The starting design was a 72-residue helical minibinder that laid its second and third helices against a multi-sensor signal transduction histidine kinase from Nocardia, possibly a single domain of it. All structures and binding outcomes here were computed, not measured.

The target sequence: MTRARHSPCPQDPQYSTGSASTSAPPDPLDLDFRADASQLPVVRNALRDWLNRSAMTADQQMDVVLAVGEACTNAVEHGHRGDGATIRLRALIEGNVLRVTVRDAGCWRPPVDDPASFRGHGIAMMRALMDSVRVCPGDSGTVVEMDVLVRR

The starting binder: MREELEKAAFEAIKDDFSIEKAREAQRKLYREVKDSGDPALLDAFDEVMTEMFLTVLAALAREEAERERRRR

Modelled complex:
Amino acid sequence: MTRARHSPCPQDPQYSTGSASTSAPPDPLDLDFRADASQLPVVRNALRDWLNRSAMTADQQMDVVLAVGEACTNAVEHGHRGDGATIRLRALIEGNVLRVTVRDAGCWRPPVDDPASFRGHGIAMMRALMDSVRVCPGDSGTVVEMDVLVRR
Amino acid sequence: MREELEKAAFEAIKDDFSIEKAREAQRKLYREVKDSGDPALLDAFDEVMTEMFLTVLAALAREEAERERRRR
Repeated sequence: MTRARHSPCPQDPQYSTGSASTSAPPDPLDLDFRADASQLPVVRNALRDWLNRSAMTADQQMDVVLAVGEACTNAVEHGHRGDGATIRLRALIEGNVLRVTVRDAGCWRPPVDDPASFRGHGIAMMRALMDSVRVCPGDSGTVVEMDVLVRR
Repeated sequence: MREELEKAAFEAIKDDFSIEKAREAQRKLYREVKDSGDPALLDAFDEVMTEMFLTVLAALAREEAERERRRR
């Protein structure tokens, strides 16, 4: 096997339809914040401002703020021993797909939460609002990755 | 104020726990909050809407669990 073959495409994908839907997507959002509930409104408002520079509908922007806000709240509540670890929010639009990741970097500890609280439905909320939600626990923290097809 | 947002969210879903009712309430209240120009009200809006959606989803999950028990 001395070479790989690829299929040439008669149409080049960079000739997308010219709709205003991806009018120069914003630069990626990249926020790091302390695992502290006081940061949650600041992060939501930064995300809202970033989304407002996209062509996304106002309804979808609200859905994204709610879903990502819930992921950030979970990261604040579950990802740390109170050692001041950083949560990382990344968002980008490539083509017509928004991808958001929320990564906590703390040592997860067992929950002492009240199981009667409504917090137990946060993943279900994210999945109701986004097209895809993946939760990836790992040695250095948990990553929540969310995708949605941008609506214009 | 936040208490008015909580009341409006409750009134929207109290008779029928549905995602559609929650989304209708969210859109209406967001216009009002944006028109107010008050950033503290926007923060409260985000929190109240989260609580409203989680309440609806918990109720729907309970209803689904009850249906599953009856079928088994």

On binder helix 2, Arg23 formed a salt bridge with target Asp63, Arg27 lay against target Asp59, and Gln26 and Tyr30 met target Met62. Helix 3 began with a polar patch: its Asp43 hydrogen-bonded to target Asn45, its Asp46 paired with target Arg44 and Arg48, and its Leu42 leaned on that same Arg48. Further along, binder Met49, Thr50, Phe53, Leu54, Leu57 and Ala58 covered a largely hydrophobic surface made of target Leu66, His121 and Met125.

Against the target, the R23V/T50F/L57T variant was predicted to perform far worse than the start. It could not be placed reliably, so its contacts were unknown. Valine could not keep the salt bridge to target Asp63, and the other two mutations reshaped the surface facing target Met125, but the blame could not be divided among them.

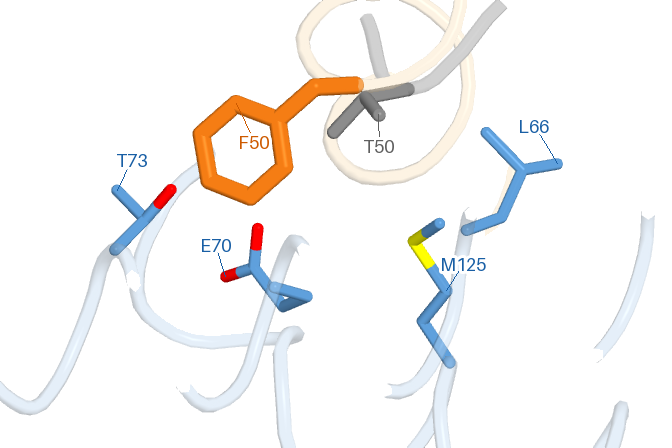
T50F overlaid on the earlier pose, with the old side chain gray, the new one orange, and target Leu66, Glu70, Thr73 and Met125 blue. The close-ups each come from a single predicted structure, whose polar contacts are dashed; the text goes by what most predictions agree on, which may be fewer bonds.

In mutant P39S/L54S, predicted binding was diminished. Binder position 39 made no lasting contact either way. Leu54 had rested on target His121 and Met125, whereas serine only grazed the methionine. The binder also lost the Asp43 hydrogen bond and the Thr50 packing. Reduced hydrophobic cover seemed the likeliest cause, though L54S was not tested alone.

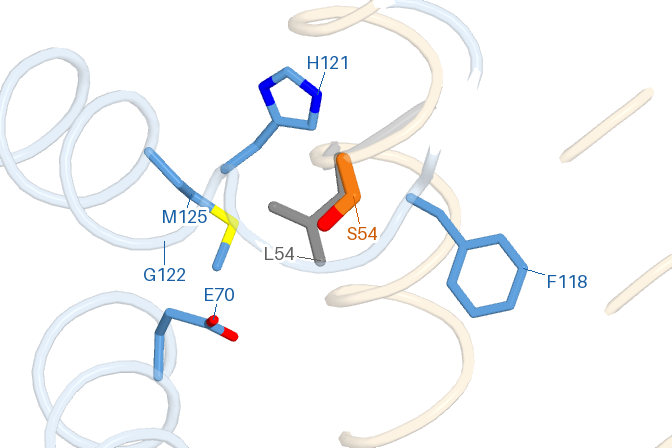
L54S beside target Glu70, Phe118, His121 and Met125.

Variant F53Y/A58P showed a large loss in computed affinity, and no dependable pose emerged. Binder Phe53 had covered target Leu66 and Met125, and binder Ala58 had touched target His121. Proline lacks the backbone hydrogen-bond donor a helix needs and might have distorted helix 3, although this pair could not separate that from the tyrosine's effect.

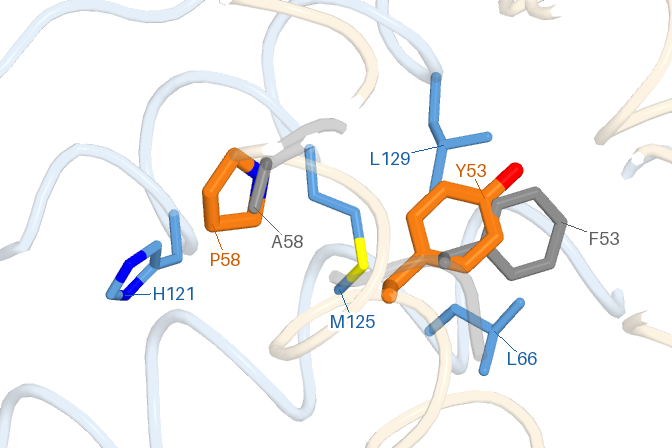
F53Y/A58P with target Leu66, His121, Met125 and Leu129.

The K34R/P39Q variant was predicted to perform better than the start and became the running best. Binder position 34 had no steady partner as lysine or arginine. Gln39, however, hydrogen-bonded to target Asn45, which proline's side chain could not do. That bond plausibly explained the gain, even though binder Ala58 slipped off target His121, but neither mutation was isolated.

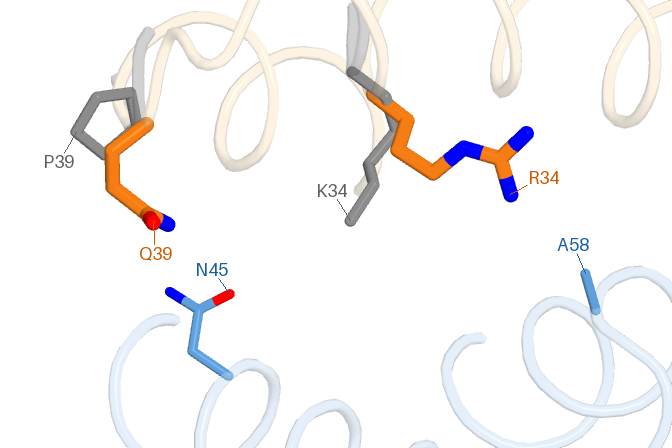
K34R/P39Q with target Asn45 and Ala58.

With L57V added, modelled binding was enhanced, and the mutation was carried forward. Valine met target Ala124 and Met125, just as leucine had in the running best, and binder Ala58 regained its contact with target His121. The shorter side chain may have let this end of the helix settle closer while staying hydrophobic.

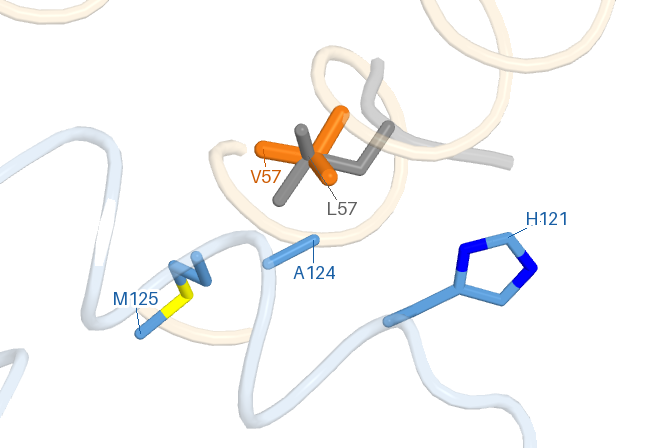
L57V against target His121, Ala124 and Met125.

Variant Y30A brought a loss in predicted affinity. The tyrosine ring had lain against target Met62, which alanine scarcely reached. Binder Leu42 also left target Arg48, and binder Asp43 lost a contact it had acquired with target Pro41. The ring therefore seemed both to cover the methionine and to help seat the neighbouring helix.

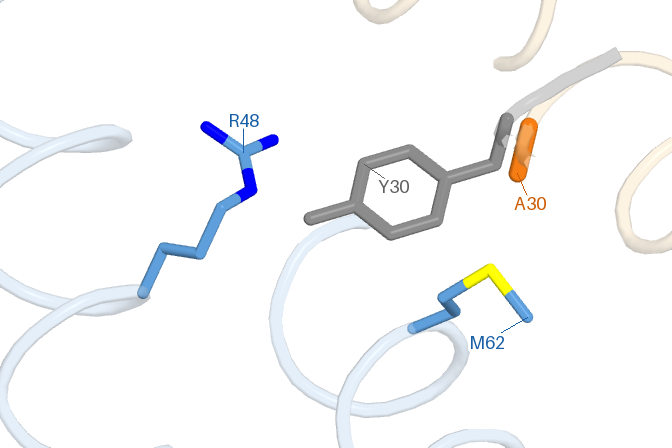
Y30A near target Arg48 and Met62.

The D43N/V57F variant was predicted to perform far worse than the running best. Binder Asn43 kept the hydrogen bond to target Asn45 but left Pro41, while binder Phe57 extended valine's footprint to target Ala128. New contacts appeared elsewhere, including a salt bridge from binder Glu47 to target Arg44. The contacts did not readily explain the loss, though the bulky ring may have shifted the binder's seating.

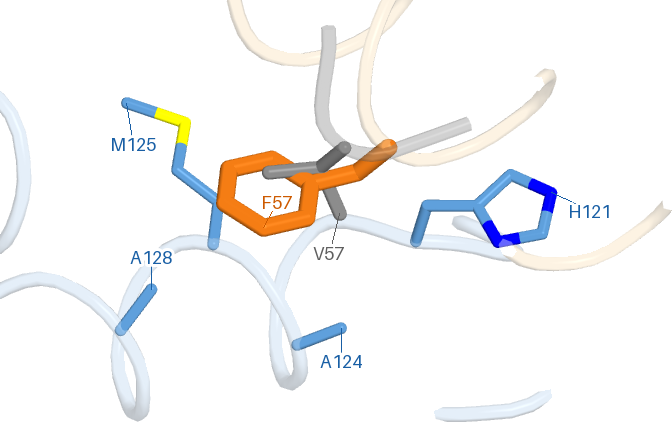
V57F beside target His121, Ala124, Met125 and Ala128.

In mutant D43N/L54Y, computed binding was diminished. Binder Tyr54 retained leucine's partners, reached target Gly122 and hydrogen-bonded to target Glu70. Binder Asn43, meanwhile, lost the bond to target Asn45 and only brushed Pro41. Either the weakened polar patch or the cost of accommodating a ring could have outweighed the new contacts.

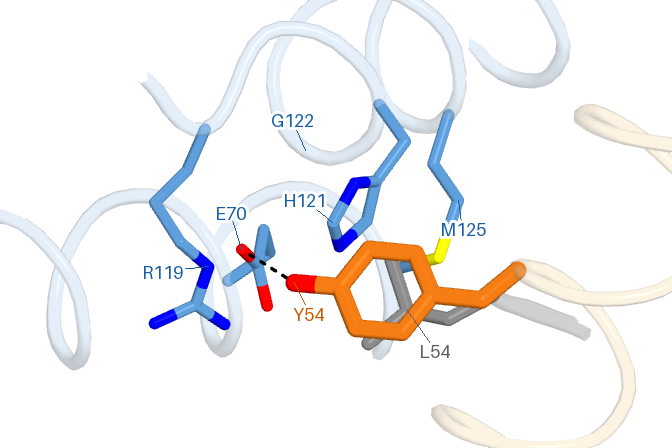
L54Y among target Glu70, His121, Gly122 and Met125.

Variant R27Q/L42V/L54V gave a large loss in predicted affinity. Binder Arg27 by now formed a salt bridge with target Asp59; glutamine replaced it with a hydrogen bond and touched target Met62. Binder Val42 fell short of target Arg48, and the neighbouring Asp43 lost its hydrogen bond. Binder Val54 still met target His121 and Met125 and added Phe118, so the visible losses lay around the other two mutations.

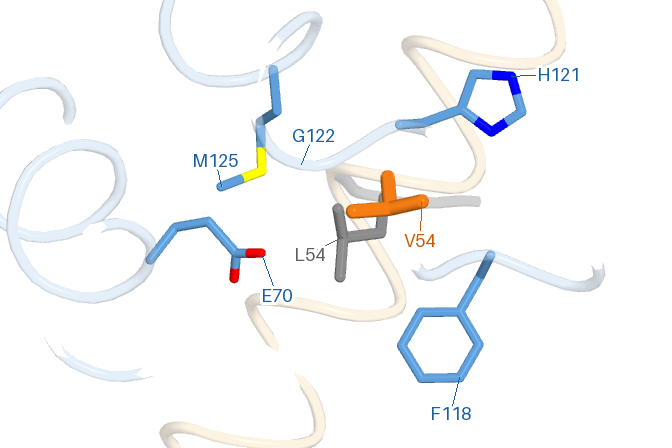
L54V with target Glu70, Phe118, His121 and Met125.

Against the target, D43S/F53L/L54E was expected to perform far worse than the running best. Binder Ser43 gave up both of aspartate's contacts, and Leu53 kept target Met125 and Leu129 but no longer spanned to Leu66. Binder Glu54 traded hydrophobic packing for a negative charge near target Glu70, presumably a repulsive arrangement. Added packing by binder Met49 and Thr50 did not compensate.

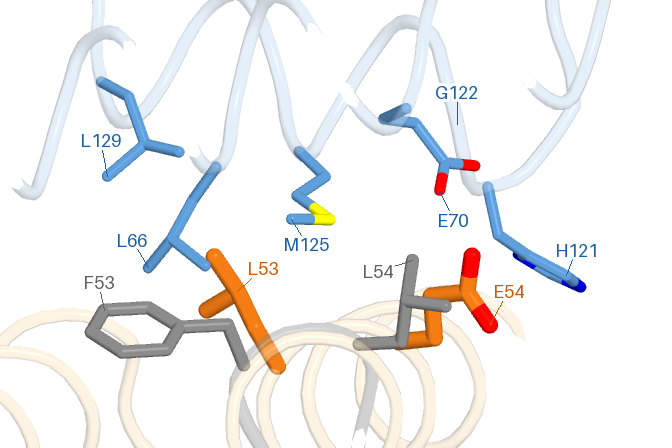
F53L/L54E facing target Leu66, Glu70, His121, Met125 and Leu129.

With L42Y alone, predicted binding was diminished. Leucine had rested against target Arg48, whereas tyrosine found no stable partner, and binder Asp43 lost its hydrogen bond to target Asn45. An arginine offers a narrow aliphatic stem for packing, which may have suited leucine better than a rigid ring.

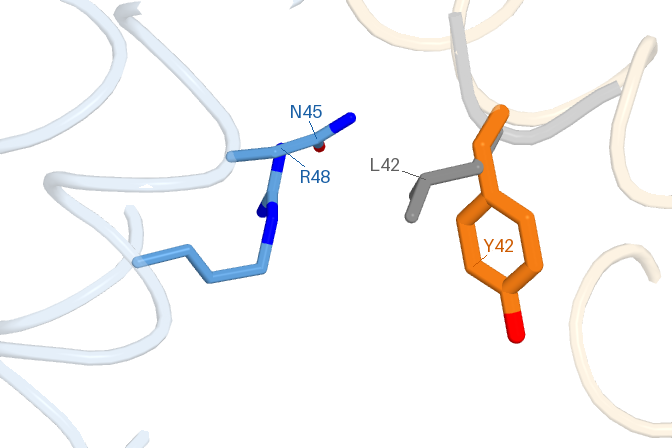
L42Y near target Asn45 and Arg48.

Variant M49I/V57F/A58L showed a large loss in modelled affinity, and its position on the target was uncertain. Binder Met49 had only skimmed target Leu66, while the small residues at 57 and 58 had fitted against target His121, Ala124 and Met125. Enlarging both could have crowded that surface, although there were no trustworthy contacts to confirm it.

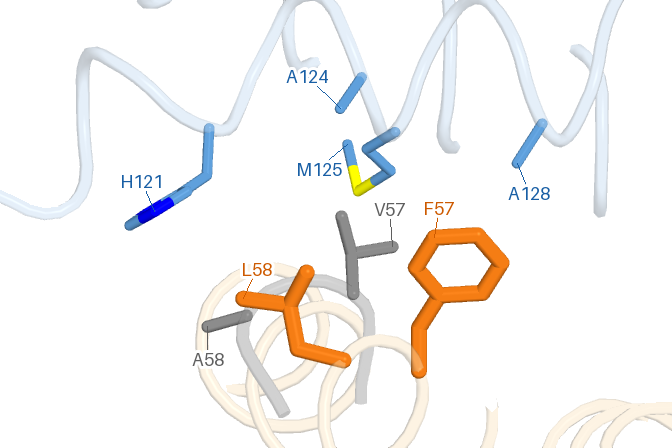
V57F/A58L with target His121, Ala124, Met125 and Ala128.

The R27Y/Q39Y/F53D variant was predicted to perform far worse than the running best, and it had no convincing pose. The mutations removed the charge paired with target Asp59, replaced a glutamine now only lightly touching target Asn45, and put a carboxylate where a ring had covered target Leu66, Met125 and Leu129. Burying that charge would probably be costly, but all three could have contributed.

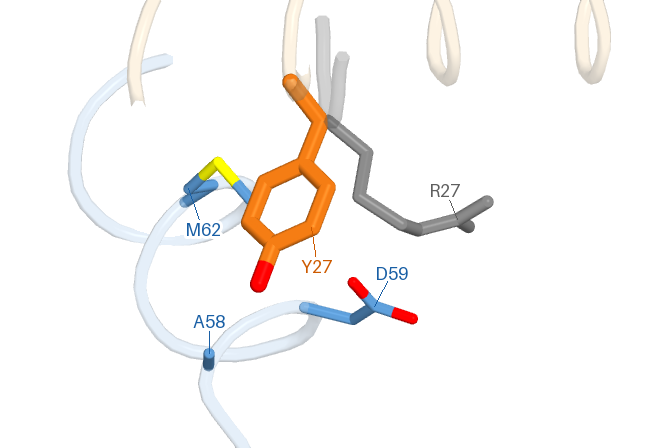
R27Y overlaid on the earlier pose, beside target Ala58, Asp59 and Met62.

In mutant L42F, computed binding was greatly diminished. Like tyrosine, phenylalanine lost leucine's contact with target Arg48. Since valine had lost it too, the site appeared to depend on leucine's length and shape more than on hydrophobicity alone. The contacts did not explain why phenylalanine cost more than tyrosine.

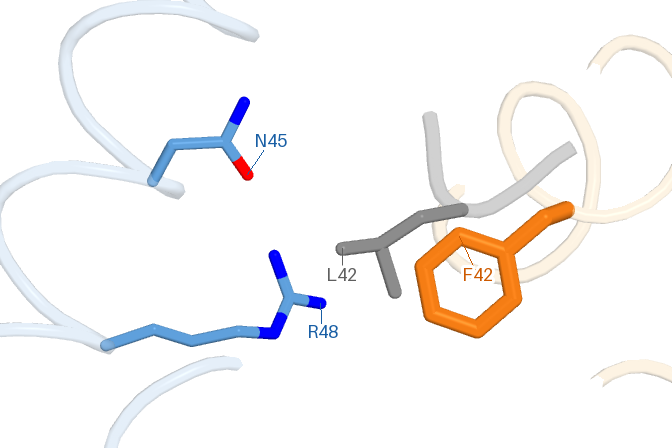
L42F near target Asn45 and Arg48.

Variant V57Y produced a large loss in predicted affinity. Tyrosine kept target Ala124 but lost Met125. Binder Thr50 gained packing, and binder Arg31 and Glu47 formed salt bridges with target Asp59 and Arg44, respectively, without rescuing it. This single mutation suggested that a large ring at 57 disturbed the fit along the interface.

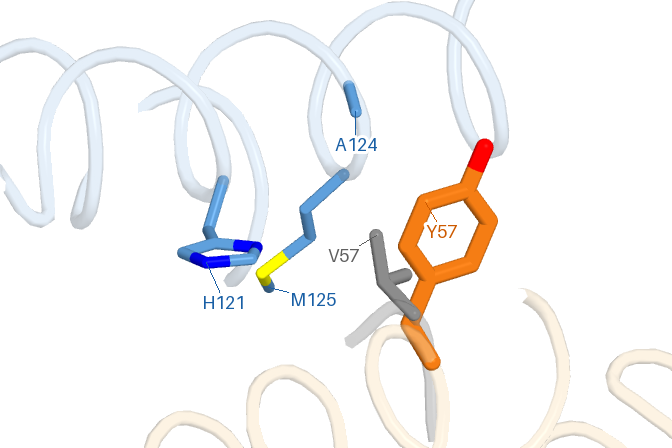
V57Y against target His121, Ala124 and Met125.

The R23P/D46K/F53A variant was computed to perform far worse than the running best, and it could not be positioned with confidence. Each mutation had a plausible cost. Proline removed the bridge to target Asp63 and could strain helix 2, lysine brought positive charge to the site facing target Arg44 and Arg48, and alanine stripped the ring from the hydrophobic centre.

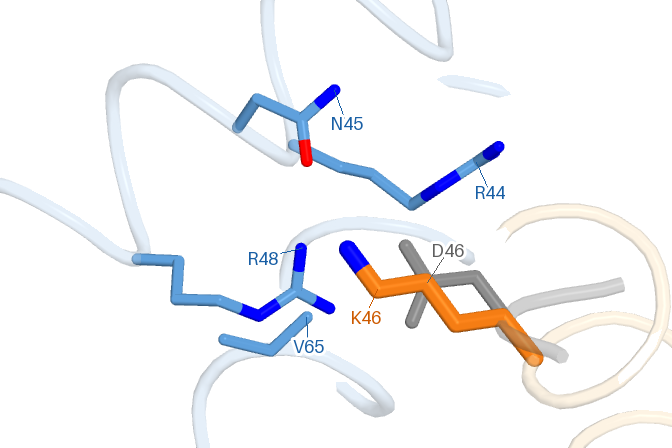
D46K overlaid on the earlier pose, with target Arg44, Asn45, Arg48 and Val65.

In mutant Q26Y/T50M, predicted binding was diminished. Binder Tyr26 kept glutamine's contact with target Met62 and added Leu66. Binder Thr50 had only grazed the surface, whereas methionine lay against target Arg44, Gly69 and Met125. Both larger side chains thus touched more of the target, and the contacts left the loss unexplained.

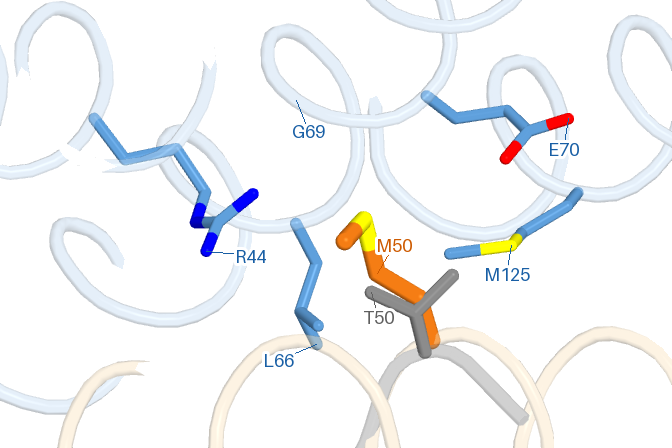
T50M among target Arg44, Leu66, Gly69, Glu70 and Met125.

Variant Q26W/Q39Y/F53V showed a large loss in computed affinity. Binder Trp26 and Tyr39 made no steady contact, giving up target Met62 and a light touch on Asn45. Binder Val53 held target Met125 but reached neither Leu66 nor Leu129. Binder Tyr30, Phe45 and Met49 picked up contacts, apparently too little to offset the losses.

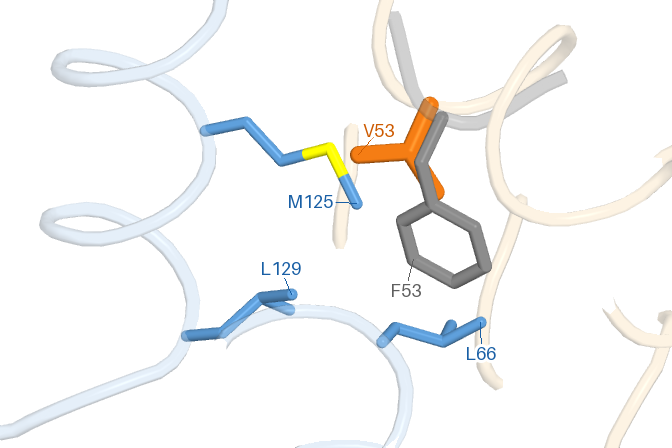
F53V facing target Leu66, Met125 and Leu129.

Against the target, R23K/L41A/F53Y was predicted to perform better than the running best and was kept. Binder Lys23 exchanged arginine's salt bridge for glancing contacts with target Asp63, Ala128 and Leu129, while binder Gln26 gained a hydrogen bond to that aspartate. Position 41 of the binder stayed out of contact, and its Tyr53 covered the same residues as phenylalanine. Binder Phe45 and Met49 settled onto target Met62 and Leu66, although binder Asp43 and Val57 left target Pro41 and Met125. The gain may have come from this reseating, and no single mutation could claim it. Tyrosine's acceptance here also pointed to proline as the trouble in F53Y/A58P.

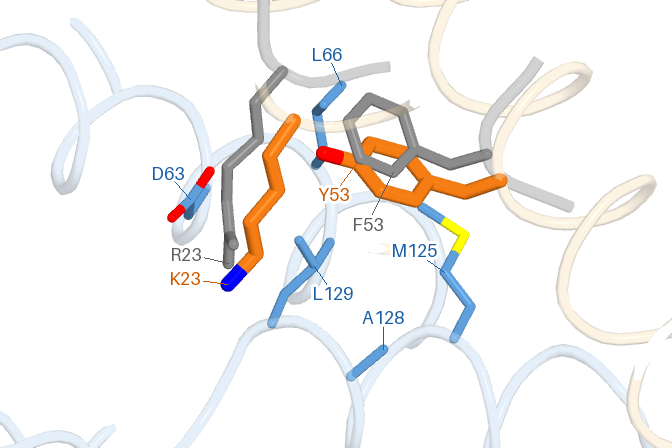
R23K/F53Y with target Asp63, Leu66, Met125, Ala128 and Leu129.

That design was the best overall. It carried R23K/K34R/P39Q/L41A/F53Y/L57V, had a confidently modelled interface, and was predicted to bind far better than the start.

Its sequence: MREELEKAAFEAIKDDFSIEKAKEAQRKLYREVRDSGDQAALDAFDEVMTEMYLTVVAALAREEAERERRRR

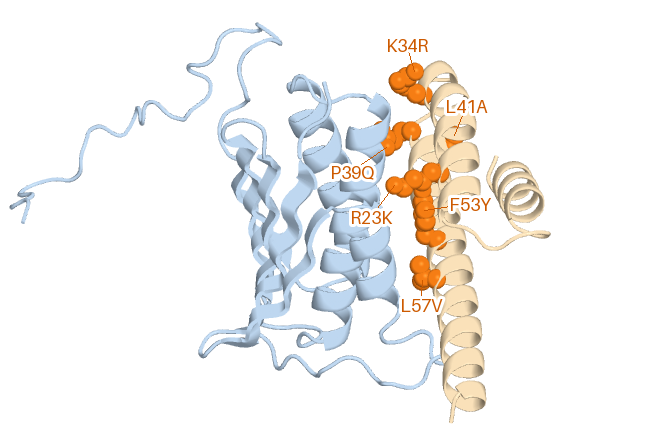
The whole final complex, with the target pale blue, the binder pale orange, and side chains that differ from the start as orange spheres.

Taken together, the predictions favoured a hydrophobic centre of closely matched size. That meant an aromatic ring at binder position 53 spanning target Leu66, Met125 and Leu129, and leucine at 54 against target His121 and Met125, though both preferences came from combined mutations. Single mutations gave firmer support to compact valine at 57 by target Ala124, tyrosine over alanine at 30 on target Met62, and leucine at 42 along target Arg48. Small residues remained at binder positions 50 and 58.

Around that centre, the favoured design matched the target's polar groups. Binder Asp46 faced target Arg44 and Arg48, binder Arg27 paired with target Asp59 and Asp63, and binder Gln26 also bonded to Asp63, while binder Gln39 and Asp43 shared target Asn45. The predictions argued most directly against aromatic rings at binder positions 42 and 57. Less directly, they disfavoured proline within the contacting stretches of helix, small or charged residues at 53, and like charges opposite target Glu70 or the arginine pair. Larger side chains often added contacts while predicted binding fell, so fit appeared to matter more to this surface than bulk.